# Side-chain substitutions in a minibinder for an Arsenophonus NAD(P)H-binding protein

The target is an NAD(P)H-binding protein from an unclassified Arsenophonus, possibly one domain of it.

Target sequence: MKNTLADISNNSITFNTIGGKSADLTGNLNIIKSAETLNMRRLLLVTSVGCGDSWKYLSSKAKALFGMSIRHKSMVECCLKTSSLDYTILQPGGLLNLPATGNHQRIQLPQIGLVIRQDITIELSNITENKLTYQQTYTVIDPNLSFNMK

Starting binder sequence: MDYDKLSIKELEKYFEEGDPKVFAPLIKKIKKMSPDEFFQVVKDNGDFSDDFKEILLYMFYAVTDEKTFKKALKKHKKVMKKQYKKLMKQLN

Modelled complex:
Amino acid sequence: MKNTLADISNNSITFNTIGGKSADLTGNLNIIKSAETLNMRRLLLVTSVGCGDSWKYLSSKAKALFGMSIRHKSMVECCLKTSSLDYTILQPGGLLNLPATGNHQRIQLPQIGLVIRQDITIELSNITENKLTYQQTYTVIDPNLSFNMK
Amino acid sequence: MDYDKLSIKELEKYFEEGDPKVFAPLIKKIKKMSPDEFFQVVKDNGDFSDDFKEILLYMFYAVTDEKTFKKALKKHKKVMKKQYKKLMKQLN
């Protein structure tokens, strides 16, 4: 029981940062600080498109609406990247509340796109024990989804 | 460009351009400062943008234990009054 719970819960942390309402910047910073001191080696962070190197793909309107929230998330990413933790950062595109399909792709080059929220949960499970994802930042999108504005 | 060689003032330019590479050098520099030194840098640079001041304060929070942070912030709260009020809402 104890080892099973540690394998699932103690090695990963997930943040929903789209929209900015649920983000607690100080809480996120405290999680990173605590993980470093408590010998918790694995941390998974979910941020958003627009963080880090993908800032340049944001429109002026998106920067006006979400810019400081995204900059806060980028700072949390940097604190994590400079930590001693075995981190993975996922930057999902626009999140949709649809049934999971598993059609999402984890890619290293920043790009704009959409992804199903439940597919992010699946991807977190897929990468928790995958050492190839350690110290990596990925965009997560579903190439079968599009911003179709009819 | 070697951002580790730039001062905090010089790094503000690249922060305003949205370059995420500024954050690691800023964190490193702030880690080496006492609280009084940190607030003196902000005091000496009154033309820092509000957004940059906010990021600096959160970095100082990140690298400083809570008791030391709250003591220093109360001592210097006029230097970063807007940012202080916003941060204290999140801590409460």

All structures here are computed, so every effect on binding is a prediction rather than a measurement.

1. What does A24P, in the binder's second helix, do to the starting design? Result: The predicted effect is neutral. Proline rests against target C78, which alanine only grazes, while binder L91 loses contact with target T26. The starting sequence remains the working design.

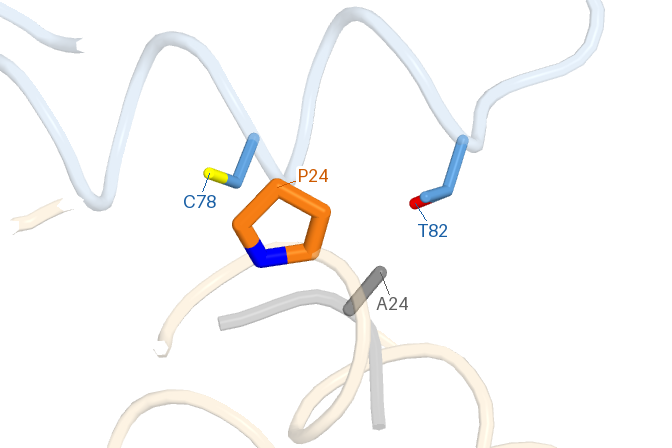
Binder substitution A24P is shown with target C78 and T82, with the old side chain gray, the new one orange and target residues blue. The close-ups each come from a single predicted structure, whose polar contacts are dashed; the text goes by what most predictions agree on, which may be fewer bonds.

2. How does the same helix respond to F23P with A24V? Result: The pair is expected to hurt badly and is dropped. The binder can no longer be placed reliably on the target. F23 normally lies across target S74, M75 and C78, and proline both removes that ring and may distort the helix, although A24V could share the blame.

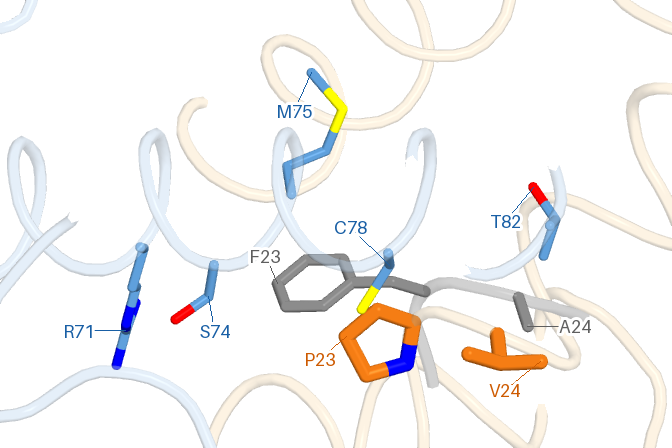
Binder substitutions F23P and A24V are shown with target R71, S74, M75, C78 and T82.

3. What follows from E16F in the first helix and M88D in the sixth? Result: The predicted effect is positive, and both enter the working design. E16 only brushes target R71, whereas F16 and its neighbor F15 make backbone hydrogen bonds with it. Binder E54 and I55 settle against target H72, though I27 loses target C79 and I55 loses target M68. Position 88 has no lasting target contact in either form, but neither substitution can be credited alone.

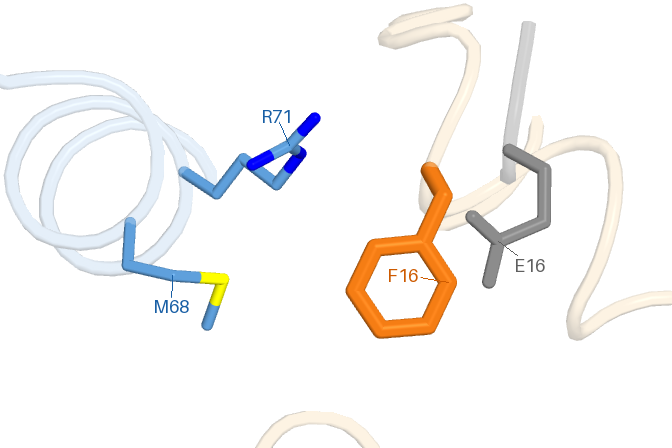
Binder substitution E16F is shown with target M68 and R71.

4. What happens with F23A and I27R, a turn apart in the second helix? Result: The predicted effect is strongly negative, so neither is kept. No dependable bound arrangement emerges. Alanine gives up the ring that covers target R71, S74, M75 and C78, and arginine puts a charge where isoleucine meets C78. Either could disrupt this largely nonpolar patch.

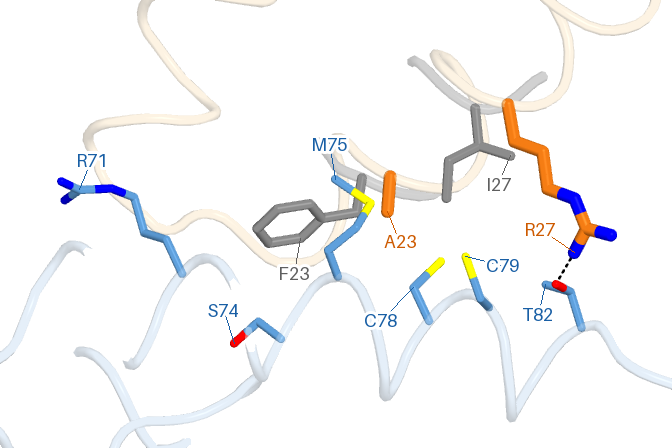
Binder substitutions F23A and I27R are shown with target R71, S74, M75, C78, C79 and T82.

5. Suppose two side chains are shortened, by I27V in the second helix and Q90N in the sixth. What then? Result: This is expected to hurt greatly, and the working design stands. The binder's placement is too uncertain to read new contacts. I27 normally reaches target C78 and Q90 reaches target T26, so lost reach is a possible cause, but this step cannot say which site matters.

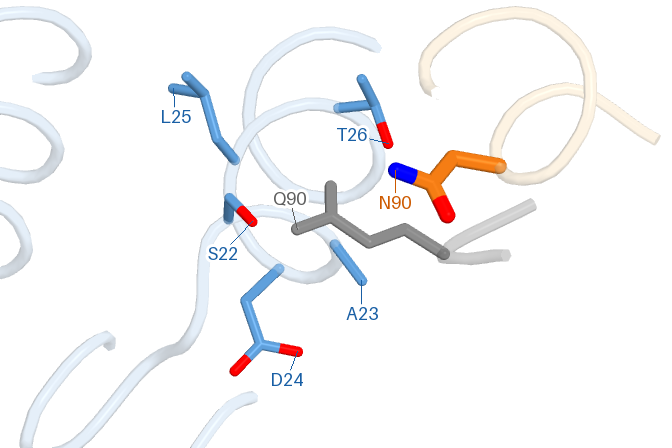
Binder substitution Q90N is shown with target S22, A23, D24, L25 and T26.

6. How do F16K in the first helix and Y61F in the fourth fare? Result: They are expected to make little difference and are not adopted. K16 loses the backbone hydrogen bond with target R71. F61, lacking a hydroxyl, loses the hydrogen bond to target N30, yet still lies against target T26, L29 and N30 and keeps the backbone bond with K33. New contacts, including a backbone bond between binder G18 and target W55, may offset the losses.

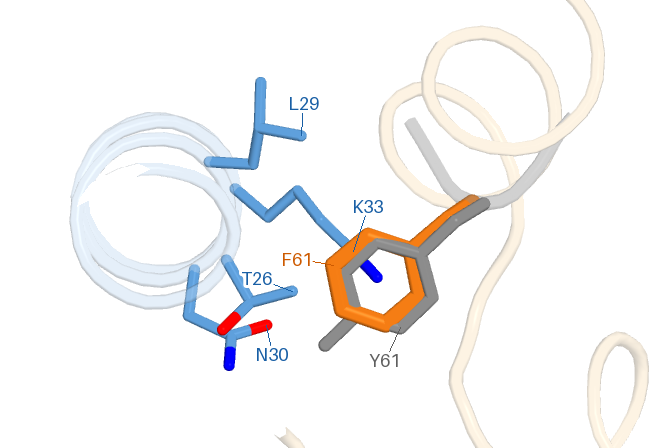
Binder substitution Y61F is shown with target T26, L29, N30 and K33.

7. What does Q90N do by itself? Result: The predicted effect is sharply negative, so Q90 stays. Asparagine still touches target T26 and adds A23. Elsewhere, binder E54 no longer packs against target H72, while binder G18 and P20 engage target W55 and binder K21 forms a salt bridge with target D53. These contacts do not explain so large a loss.

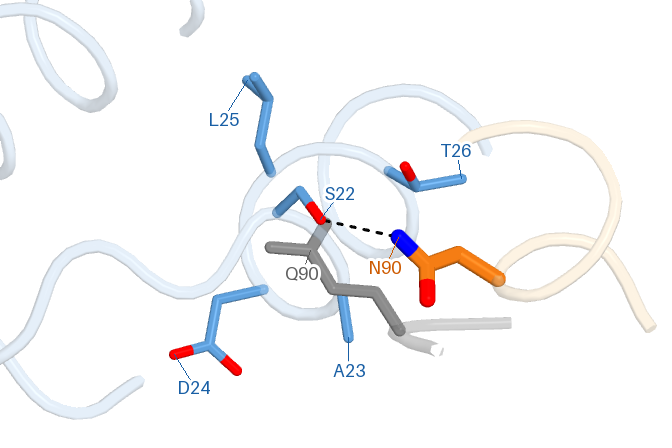
Binder substitution Q90N is shown with target S22, A23, D24, L25 and T26.

8. What is the effect of swapping isomers with I27L in the second helix? Result: It is expected to help, and L27 joins the working design. Isoleucine touches target C78, while leucine meets both C78 and C79. Leucine branches farther from the backbone, which probably fits these cysteines better, and it generally suits a helix well.

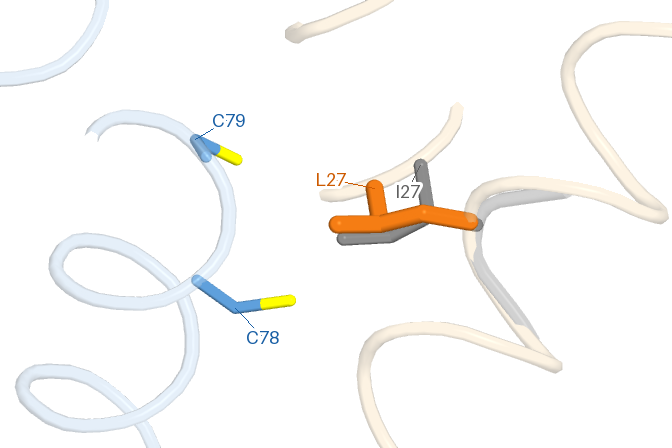
Binder substitution I27L is shown with target C78 and C79.

9. What does Y58G do in the fourth helix? Result: The predicted effect is negative, and tyrosine is retained. Its ring lies against target L25 and T26, whereas glycine barely reaches target L29 and M75. A new contact between binder L87 and target T26 apparently cannot make up for the missing ring, and glycine may also loosen the helix.

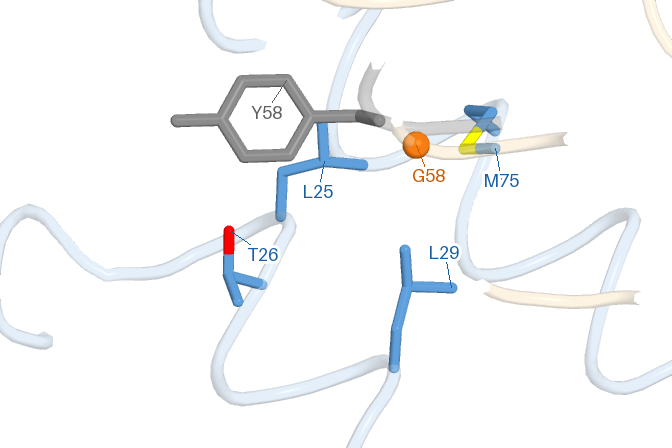
Binder substitution Y58G is shown with target L25, T26, L29 and M75.

10. What about Y58F, combined with A24V in the second helix? Result: Together they are expected to hurt considerably and are set aside. F58 keeps target L25 and T26 and adds M75, and V24 presses on target C78, but binder F23 loses M75. Valine might crowd its neighbor, or the tyrosine hydroxyl might matter. The contacts settle neither idea, especially since binder E54 and I55 also gain interactions.

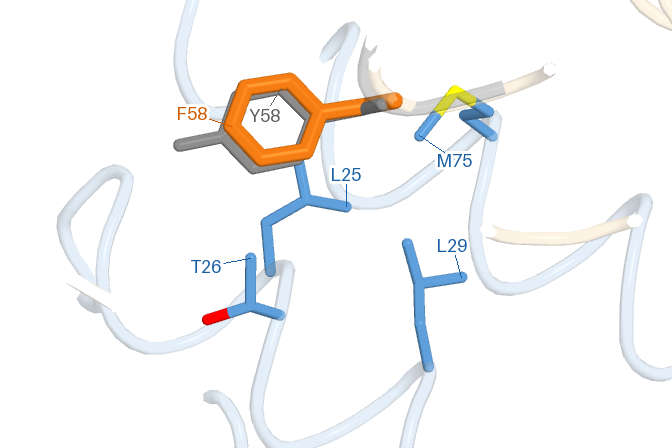
Binder substitution Y58F is shown with target L25, T26, L29 and M75.

11. What comes of F23W together with F16E, which restores the original glutamate? Result: The predicted effect is positive, and both pass into the working design. W23 covers the same target residues as phenylalanine (R71, S74, M75 and C78), and E16 keeps the backbone bond with R71. Binder D51 gains a salt bridge with R71, P20 meets target D53, and E54 meets target M68 as F15 leaves it. The larger ring may fill the site better, and glutamate may suit the nearby arginine, but their contributions are not separated.

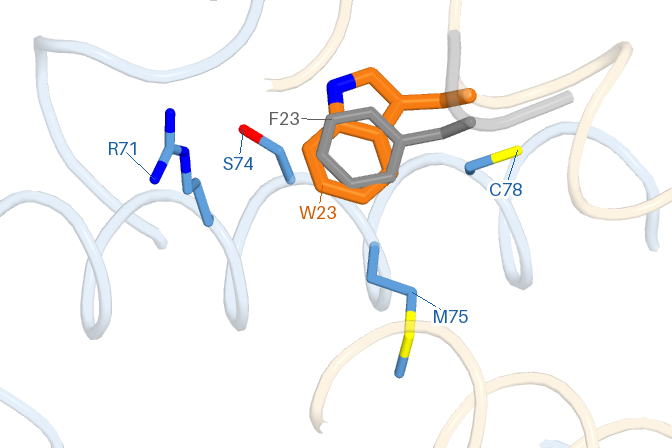
Binder substitution F23W is shown with target R71, S74, M75 and C78.

12. How do amides fare at these positions, as E16Q and W23N? Result: They are expected to hurt, so the working design is unchanged. Q16 only skims target R71, and N23 retains target M75 and C78 but loses R71 and S74. The salt bridge from binder D51 to R71 also disappears. A small polar group is probably a poor replacement for the broad ring, though the lost charge at 16 may contribute.

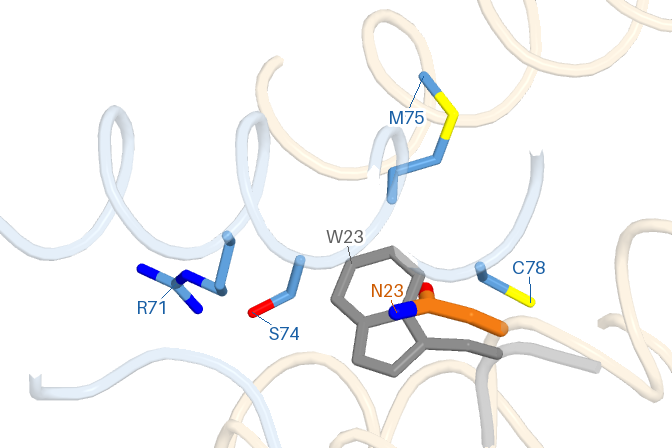
Binder substitution W23N is shown with target R71, S74, M75 and C78.

13. What does Q90N do now that L27, E16 and W23 are present? Result: The predicted effect is roughly neutral, and Q90 is kept. Here glutamine hydrogen-bonds to target T26 and the backbone of target S22, while asparagine merely rests against target S22 and A23. Losing those bonds costs surprisingly little. The contrast with step 7 suggests that this substitution's effect depends on the rest of the binder.

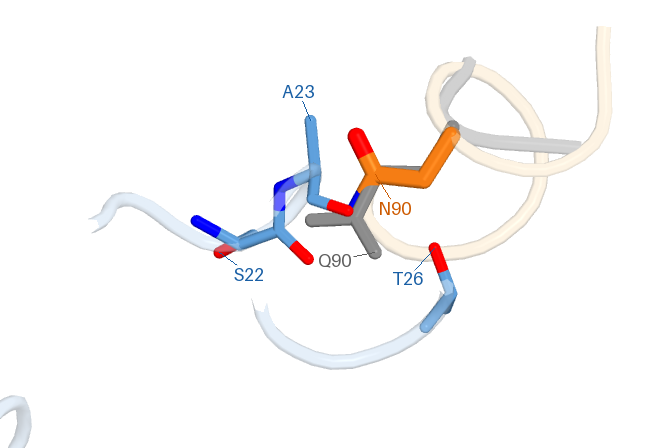
Binder substitution Q90N is shown with target S22, A23 and T26.

14. What if Q90N is paired with L87F in the same helix? Result: This is expected neither to help nor to hurt, and is not carried forward. F87 lies against target T26, which leucine scarcely touches, while N90 contacts only target S22 and binder P20 loses target D53. The added ring brings no evident advantage over step 13.

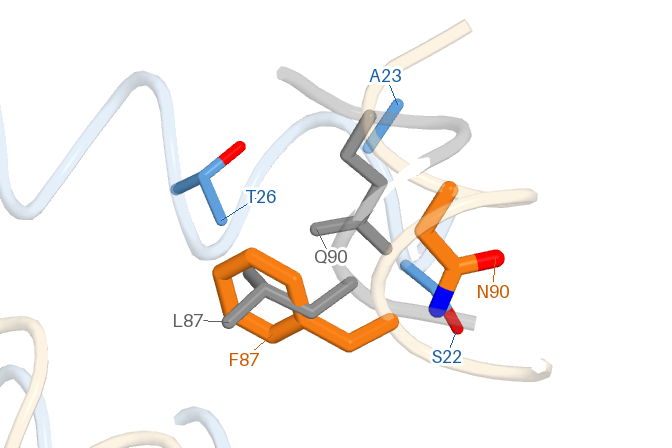
Binder substitutions Q90N and L87F are shown with target S22, A23 and T26.

15. What follows from W23F with Y84F in the sixth helix? Result: The predicted effect is strongly negative, and both are discarded. F23 touches the same target residues as tryptophan, but the salt bridge from binder D51 to target R71 vanishes, as do binder P20's contact with target D53 and binder E54's with target M68. This echoes step 12 and suggests that tryptophan supports that arrangement. Position 84 has no stable target contact in either form, but Y84F could act through the binder's fold.

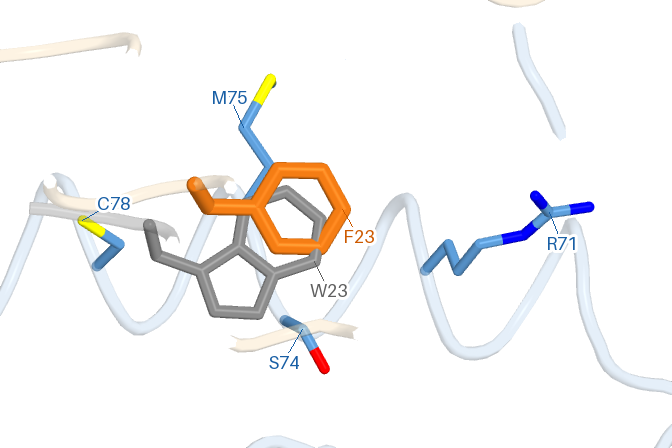
Binder substitution W23F is shown with target R71, S74, M75 and C78.

The best design overall comes from step 11 and differs from the start by F23W, I27L and M88D. It is predicted to bind far better than the start, with a confidently modeled interface.

Final binder sequence: MDYDKLSIKELEKYFEEGDPKVWAPLLKKIKKMSPDEFFQVVKDNGDFSDDFKEILLYMFYAVTDEKTFKKALKKHKKVMKKQYKKLDKQLN

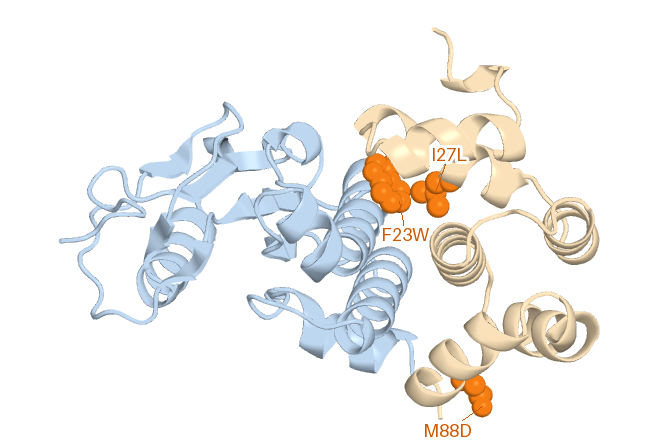
The whole final complex is shown with the target pale blue, the binder pale orange and the side chains that differ from the start as orange spheres.

The predictions favor a large aromatic at binder position 23, preferably tryptophan, across target R71, S74, M75 and C78, with leucine at 27 against target C78 and C79. Around them, binder F15 and E16 make backbone bonds with target R71, while acidic D51 and E54 pair with target R71 and H72. Nonpolar binder I55, M59 and A62 cover target M68, M75 and L29. Aromatic binder Y58 and Y61 span target L25, T26, L29 and N30, although the Y61 hydroxyl appears dispensable. Glutamine is the safer choice at binder 90, beside target S22 and T26.

The predictions argue against glycine at binder 58. They also disfavor proline, alanine or asparagine at 23, arginine or valine at 27, and valine at 24, though each of these is seen only alongside another substitution.